Researcher: The target is a beta/gamma crystallin 'Greek key' domain-containing protein from Actinopteri: MSKMGRIVFYEDKNFQGCRYECDSDCTDFHSYLSHCNSIRVESGAWVVYERPNYMGYQYVLTRGEYPEYLRWMGLNDRLSSCKMIHFSCGTQYKMQLYEKDDFAGQAFEAAEDCPSVLEKYRWREVYSCKVLDGWWVFYEHPNYRGRQYFLEKGEYRKPGDWGAVSPTVQSFRRFTE

The starting design is a 77-residue minibinder: SESAEKVREVLQTFIPLLVPDENMTEEERAEFRREIFDENIDMVEALTEEDMARMRREYPEIAEGIIAEYERYKREQ

A model of the two together, with the target as the first chain:
């Protein structure tokens, strides 16, 4: 299992200007790089966050080049923290979605990508979630569009636990290396 | 606060139009544009003048791009 990763944040578009490099989680790089307009993901997969301490908008990045912030679906040049995603082999993707906070109410089990939560489950919202295995991304709109939220194995008692202010989840998919 | 959240949601929904797959033909781009706006037209129609003003003020480059895409969408109907 590889735990090596490398991500480089650049001040200006097209990999210009000052840069800041990470090979592990960073809770706050804003003092080193206050604006980020391009990114190279040289290895690993990463979640990058608008605010320090893994808060604000989230963007999931795989290996490749992102010459401007629109390429990671960002709204501006503000990124301040990042986490490396640690994959393992043999993962059996599975999660449980709940209609109420704290794992209450009706539940559905998901093991595959879902381009439309409404069509498959007749829901527009998810209030709590248990990720039993794998790595998942929630999206506020169908077809993997809109604001996104990364979830790893664990328990999420309310939307705020995956960084959301709204319970809206209209699509979701597995995140694989 | 609600206007700010609404604006951000709109922008996030339509950003894919501003970063098209370079392998798309112009015909495929037009179809993609039509699909996104058709699917989300209620969201567009729900924008108030206050929402539009906020969008242009806080996100001028993105707003300009999305407005241009909407004008293209309308011409293609």
């Amino acid at each position: 299992m590889s735990k090596m990763g490398r991500i480089v944040f650049y001040e200006d578009k097209n990999f210009q200007g000052c840069r800041y490099e990470c090979d592990s989680d960073c809770t706050d790089f804003h003092s080193y790089l206050s604006h980020c307009n391009s990114i190279r993901v040289e290895s690993g997969a990463w979640v990058v966050y608008e605010r320090p301490n893994y808060m604000g908008y989230q963007y999931v990045l795989t290996r490749g080049e992102y010459p401007e912030y629109l390429r990671w679906m960002g709204l501006n040049d503000r990124l301040s923290s990042c986490k490396m995603i640690h994959f393992s082999c043999g993962t059996q993707y599975k999660m449980q979605l709940y209609e109420k906070d704290d794992f209450a109410g009706q539940a559905f089990e998901a093991a595959e990508d879902c381009p439309s939560v409404l069509e498959k489950y007749r829901w527009r919202e998810v209030y709590s979630c248990k990720v039993l295995d794998g790595w998942w991304v929630f999206y506020e709109h169908p077809n993997y569009r809109g604001r996104q939220y990364f979830l790893e194995k664990g328990e999420y008692r309310k939307p705020g636990d995956w960084g959301a202010v709204s319970p809206t989840v209209q699509s979701f998919r597995r995140f694989t290396e | 606060s609600e206007s700010a959240e609404k604006v951000r949601e709109v922008l996030q929904t339509f950003i894919p139009l501003l970063v098209p797959d370079e392998n798309m033909t112009e015909e495929e781009r037009a179809e993609f544009r039509r699909e996104i706006f058709d699917e989300n037209i209620d969201m567009v129609e729900a924008l108030t003048e206050e929402d539009m003003a906020r969008m242009r003020r806080e996100y001028p480059e993105i707003a300009e791009g999305i407005i241009a895409e909407y004008e293209r969408y309308k011409r293609e109907q």

Where do they meet?

Modeller: Mostly on target loops and a short helix. Binder helix 1 lies against the target's Tyr57, Leu70, Met73, Leu75, His141 and Gly146, while helix 2 reaches target Arg145. The structures are modelled, so every binding effect is a prediction rather than a measurement. Each variant carries a substitution in the incumbent, the best binder so far.

Researcher: Is the Glu39→Asp variant a tighter or a looser binder?

Modeller: Neither; predicted affinity is about the same, so the incumbent stays. This helix 2 residue trades a salt bridge with target Arg145 for a hydrogen bond to target Asn143. The shorter acid apparently finds enough compensation.

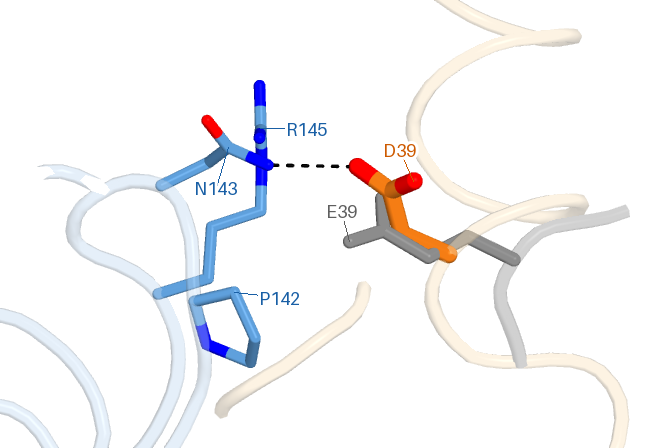
Glu39→Asp beside Pro142, Asn143 and Arg145, with the old side chain gray, the new one orange and target residues blue. The close-ups each come from a single predicted structure, whose polar contacts are dashed; the text follows the consensus of the predictions, so the two can differ.

Researcher: With Val19→Tyr, does the binder hold on any differently?

Modeller: Yes, it is predicted to lose some hold. Valine, in the loop after helix 1, rests against target Leu70 and Arg71. Tyrosine gives no reliable bound arrangement, perhaps because its ring is too bulky.

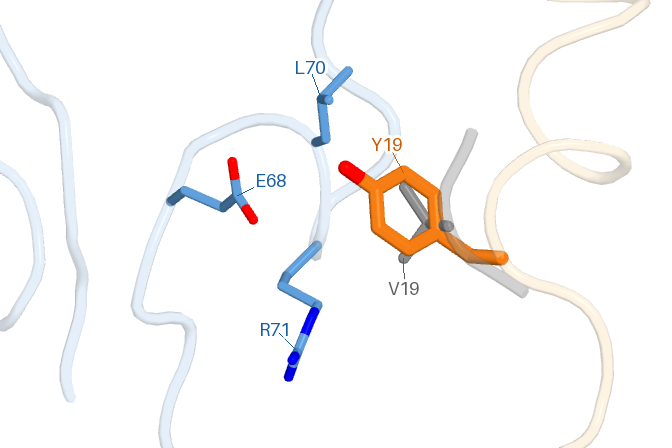
Val19→Tyr with target Glu68, Leu70 and Arg71.

Researcher: Could Glu5→Ala weaken the interaction?

Modeller: Unlikely; predicted binding stays similar, and Glu5 is kept. Neither side chain, early in helix 1, makes lasting contact with the target.

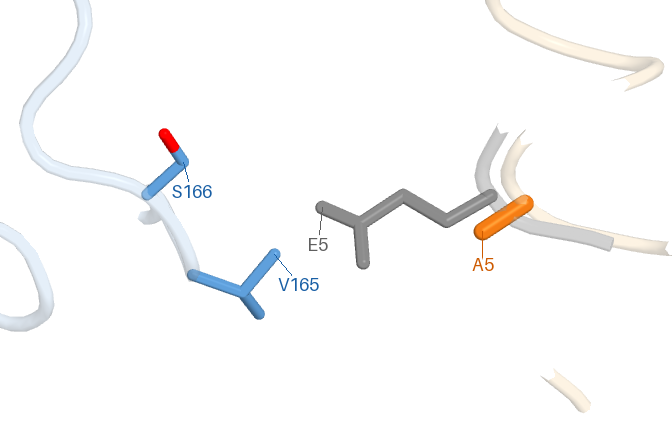
Glu5→Ala with target Val165 and Ser166.

Researcher: What is the expected effect of Thr13→Pro?

Modeller: It is expected to enhance binding, and becomes the incumbent. Threonine in helix 1 hydrogen-bonds to target His141, whereas proline nestles against both His141 and Gly146. Binder Asn40 now hydrogen-bonds to that histidine and binder Glu5 pairs with target Arg147, although binder Arg8 loses its hydrogen bond to target Tyr57. Proline often strains a helix, but the new fit seems to outweigh that.

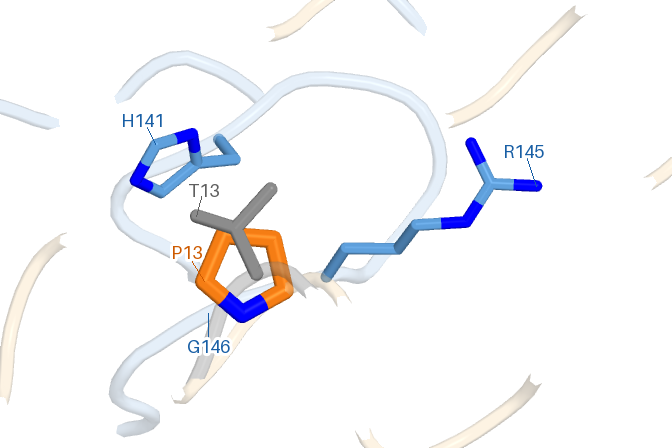
Thr13→Pro with target His141, Arg145 and Gly146.

Researcher: Does Arg8→Val make the binder less effective?

Modeller: Yes, less effective in the predictions. Both side chains lie against target Tyr57 and Leu75, but with valine, binder Glu5 loses its salt bridge and binder Gln12 its contacts with target Tyr57 and the Met73 backbone. Arginine may help seat this stretch of helix 1.

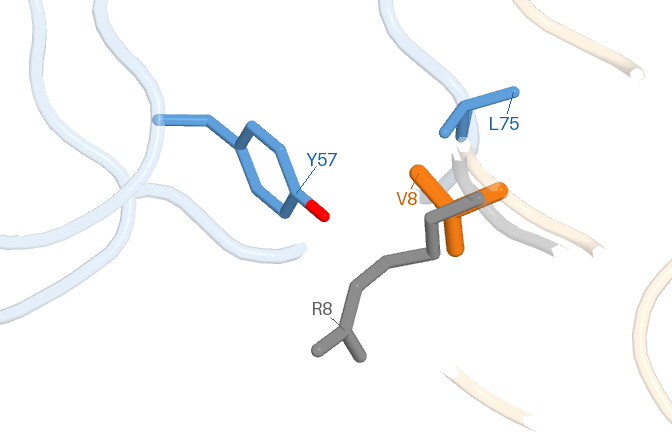
Arg8→Val with target Tyr57 and Leu75.

Researcher: Is Glu39→Arg expected to enhance or reduce affinity?

Modeller: To reduce it sharply. Glutamate touches target Pro142 and pairs with Arg145, while the variant has no dependable docking position. A positive charge facing that arginine is plausibly repelled.

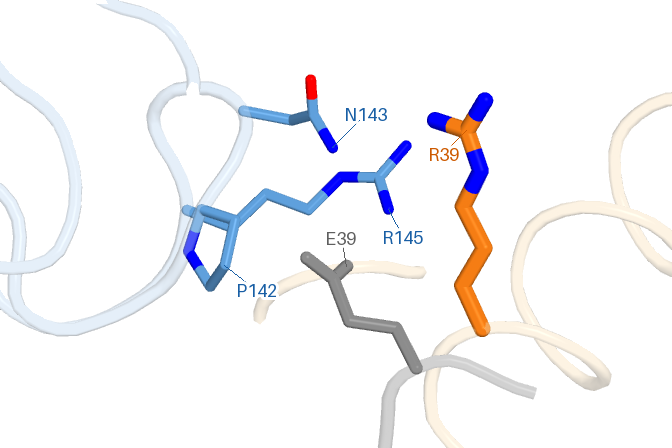
Glu39→Arg with target Pro142, Asn143 and Arg145.

Researcher: Does Ile15→His bind more tightly or more loosely?

Modeller: Far more loosely, by prediction. Isoleucine in helix 1 sits on a hydrophobic patch formed by target Leu70, Met73 and Leu75. With histidine the placement becomes uncertain, probably because a polar ring suits that surface poorly.

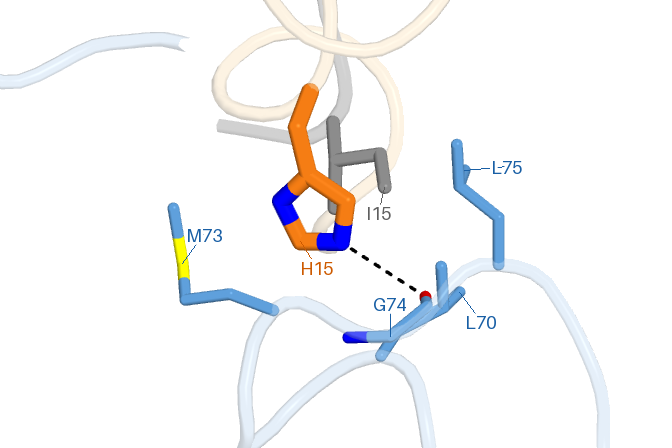
Ile15→His with target Leu70, Met73, Gly74 and Leu75.

Researcher: Does Gln12→Arg change the binder's hold?

Modeller: Yes, the modelled hold is much weaker. Glutamine in helix 1 touches target Tyr57, Leu75 and Gly146 and hydrogen-bonds to the Met73 backbone. Arginine keeps that packing but hydrogen-bonds to Tyr57 instead, and presses against target Arg147. Crowding and like charges may be the cost.

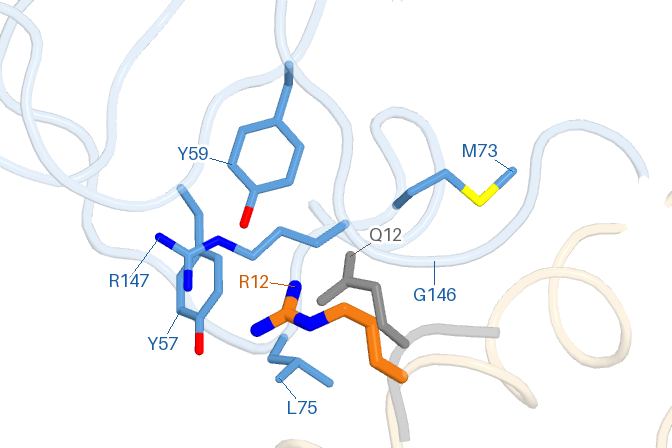
Gln12→Arg with target Tyr57, Met73, Leu75, Gly146 and Arg147.

Researcher: Could Glu39→Ala weaken the interaction?

Modeller: Yes, it is predicted to weaken it greatly. Alanine cannot pair with target Arg145, and no convincing complex emerges. Since aspartate was tolerated in the starting design, the acidic group seems to matter more than its exact reach.

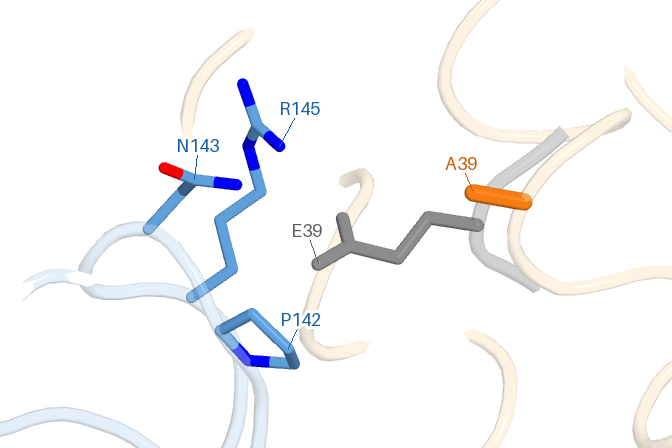
Glu39→Ala laid onto the earlier design's pose, with target Pro142, Asn143 and Arg145.

Researcher: What should Arg8→Leu do to binding?

Modeller: It is expected to diminish binding severely. Leucine touches target Tyr57 and Leu75 just as arginine does, so the contacts don't explain the drop. As with valine, hydrophobic packing alone appears insufficient.

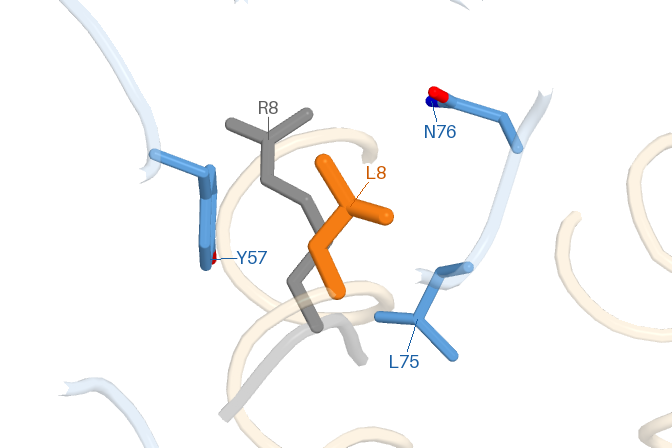
Arg8→Leu with target Tyr57, Leu75 and Asn76.

Researcher: Does Arg54→Glu make the binder less effective?

Modeller: No, about equally effective in the model, so Arg54 stays. Neither residue at this helix 3 position engages the target steadily. Binder Glu35 gains a hydrogen bond to target Asn143, without evident benefit.

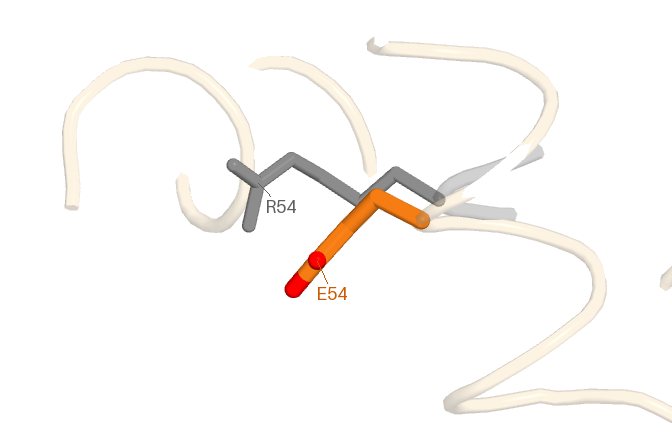
Arg54→Glu, with no target residue close enough to draw.

Researcher: Is Glu61→Arg affinity-enhancing or affinity-reducing?

Modeller: It is expected to be enhancing, and joins Pro13 in the incumbent. Glutamate in helix 4 only grazes target Lys13. Arginine forms a salt bridge with target Glu68 and leans on Leu70, which apparently outweighs having Lys13's positive charge nearby.

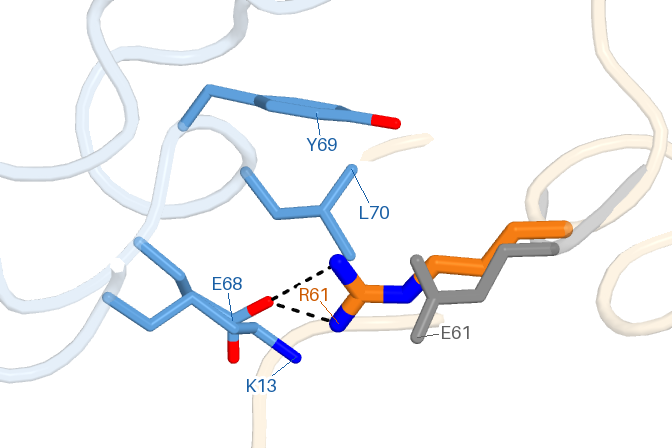
Glu61→Arg with target Lys13, Glu68, Tyr69 and Leu70.

Researcher: On this incumbent, is Glu39→Ala tighter or looser?

Modeller: Again far looser, as predicted binding goes. Glutamate here bonds to both target Asn143 and Arg145, and alanine leaves the binder without a trustworthy placement. Arg61 does not make up for the loss.

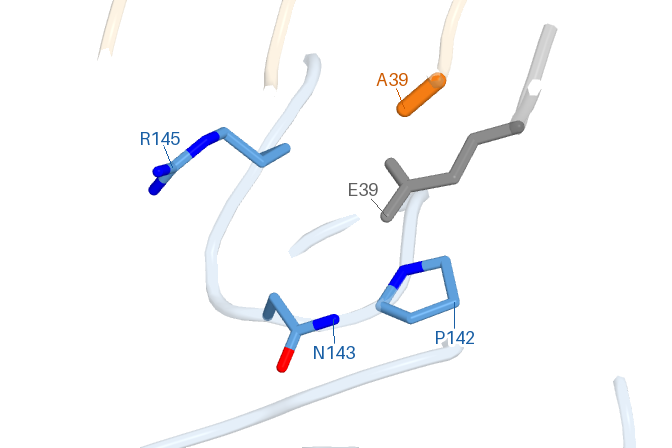
Glu39→Ala with target Pro142, Asn143 and Arg145.

Researcher: If we swap in Gln12→Thr, does the hold change?

Modeller: Yes, it is predicted to hold on better, and this becomes the incumbent. Threonine gives up glutamine's contacts with target Tyr57, Leu75 and the Met73 backbone, touching only Gly146. Those losses don't explain a gain, but given the arginine result, a compact residue may let helix 1 settle more comfortably.

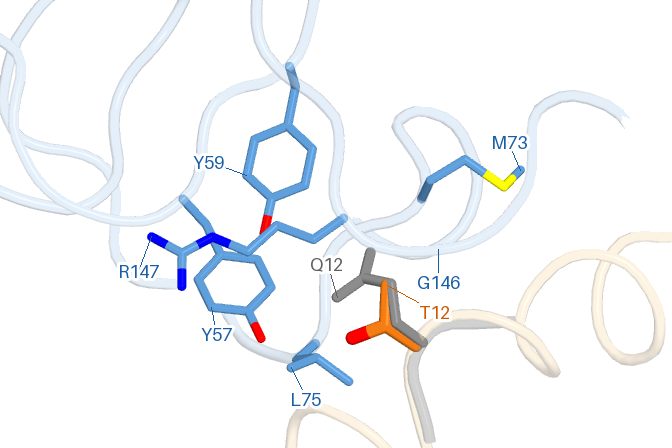
Gln12→Thr with target Tyr57, Met73, Leu75, Gly146 and Arg147.

Researcher: Could Glu35→Gln weaken the interaction?

Modeller: Unlikely; computed binding stays similar, and Glu35 remains. Glutamate in helix 2 hydrogen-bonds to target Asn143 and pairs with Arg145, while glutamine merely brushes them. Binder Glu39 engages the same residues, which may make this charge dispensable.

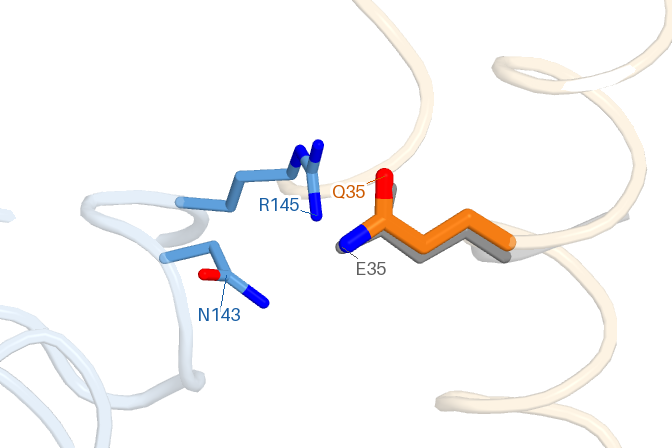
Glu35→Gln with target Asn143 and Arg145.

Researcher: What effect is expected from Leu18→Ile?

Modeller: A large drop in predicted binding. Leucine in helix 1 hardly reaches target Leu70; isoleucine packs against it, but binder Ile15 loses contact with target Gly74. Branching near the backbone might shift the helix, though these small changes hardly account for so large an effect.

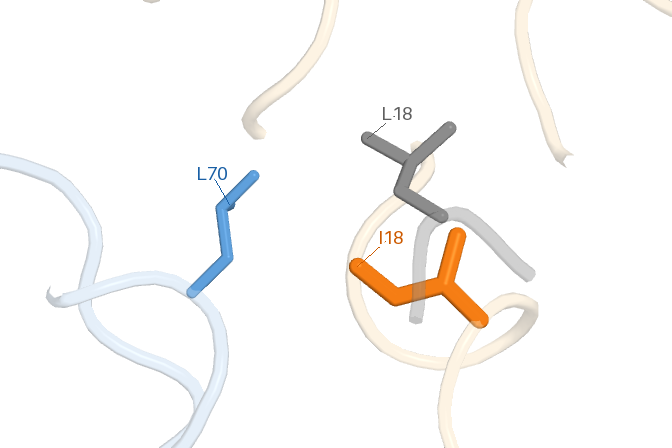
Leu18→Ile with target Leu70.

Researcher: Does Phe32→Trp leave the binder less effective?

Modeller: Yes, far less effective in the predictions. Phenylalanine in helix 2 only skims target Arg145, yet tryptophan yields no credible bound structure. The larger ring may disturb the binder's own packing.

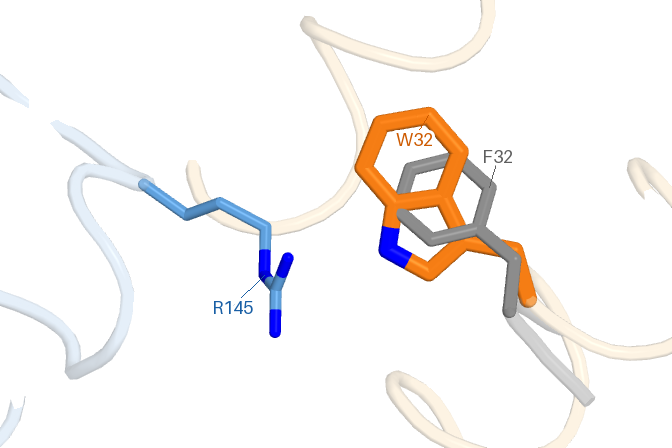
Phe32→Trp laid onto the earlier design's pose, with target Arg145.

Researcher: Which design comes out best overall?

Modeller: The one combining Gln12→Thr, Thr13→Pro and Glu61→Arg. It is predicted to bind far better than the start, with a confidently modelled interface: SESAEKVREVLTPFIPLLVPDENMTEEERAEFRREIFDENIDMVEALTEEDMARMRREYPRIAEGIIAEYERYKREQ

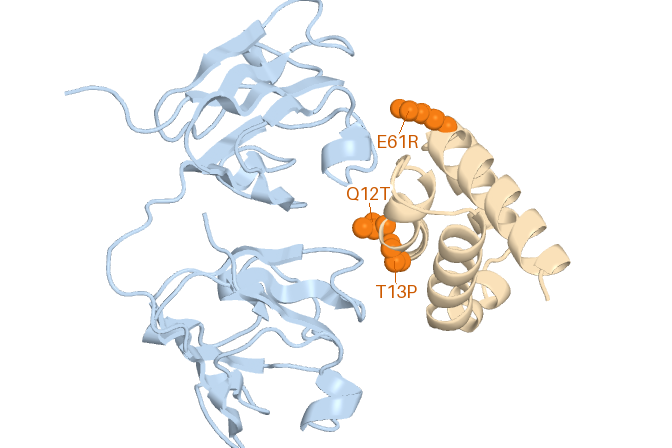
The final complex, with the target pale blue, the binder pale orange and side chains that differ from the start as orange spheres.

Researcher: What does this target want from a binder?

Modeller: The predictions favor hydrophobic cover for the target's Leu70, Met73 and Leu75, supplied by binder Ile15 with Leu11, Pro16, Val19, Tyr59 and Ile62 around it. Against target Gly146 they favor compact residues, Thr12 and Pro13, the latter also meeting target His141.

They also favor specific charges: an acid at binder position 39 facing target Asn143 and Arg145, Arg61 opposite target Glu68, and Arg8, which in the final model lies on target Tyr57 and Leu75 and pairs with Glu50. Binder positions 5, 35 and 54 tolerate the changes tried.

The predictions argue against alanine or arginine at binder position 39, arginine at 12, a polar ring at 15, valine or leucine at 8, and larger side chains at 19 or 32. Even isoleucine for leucine at 18 is best avoided, despite the contact it adds.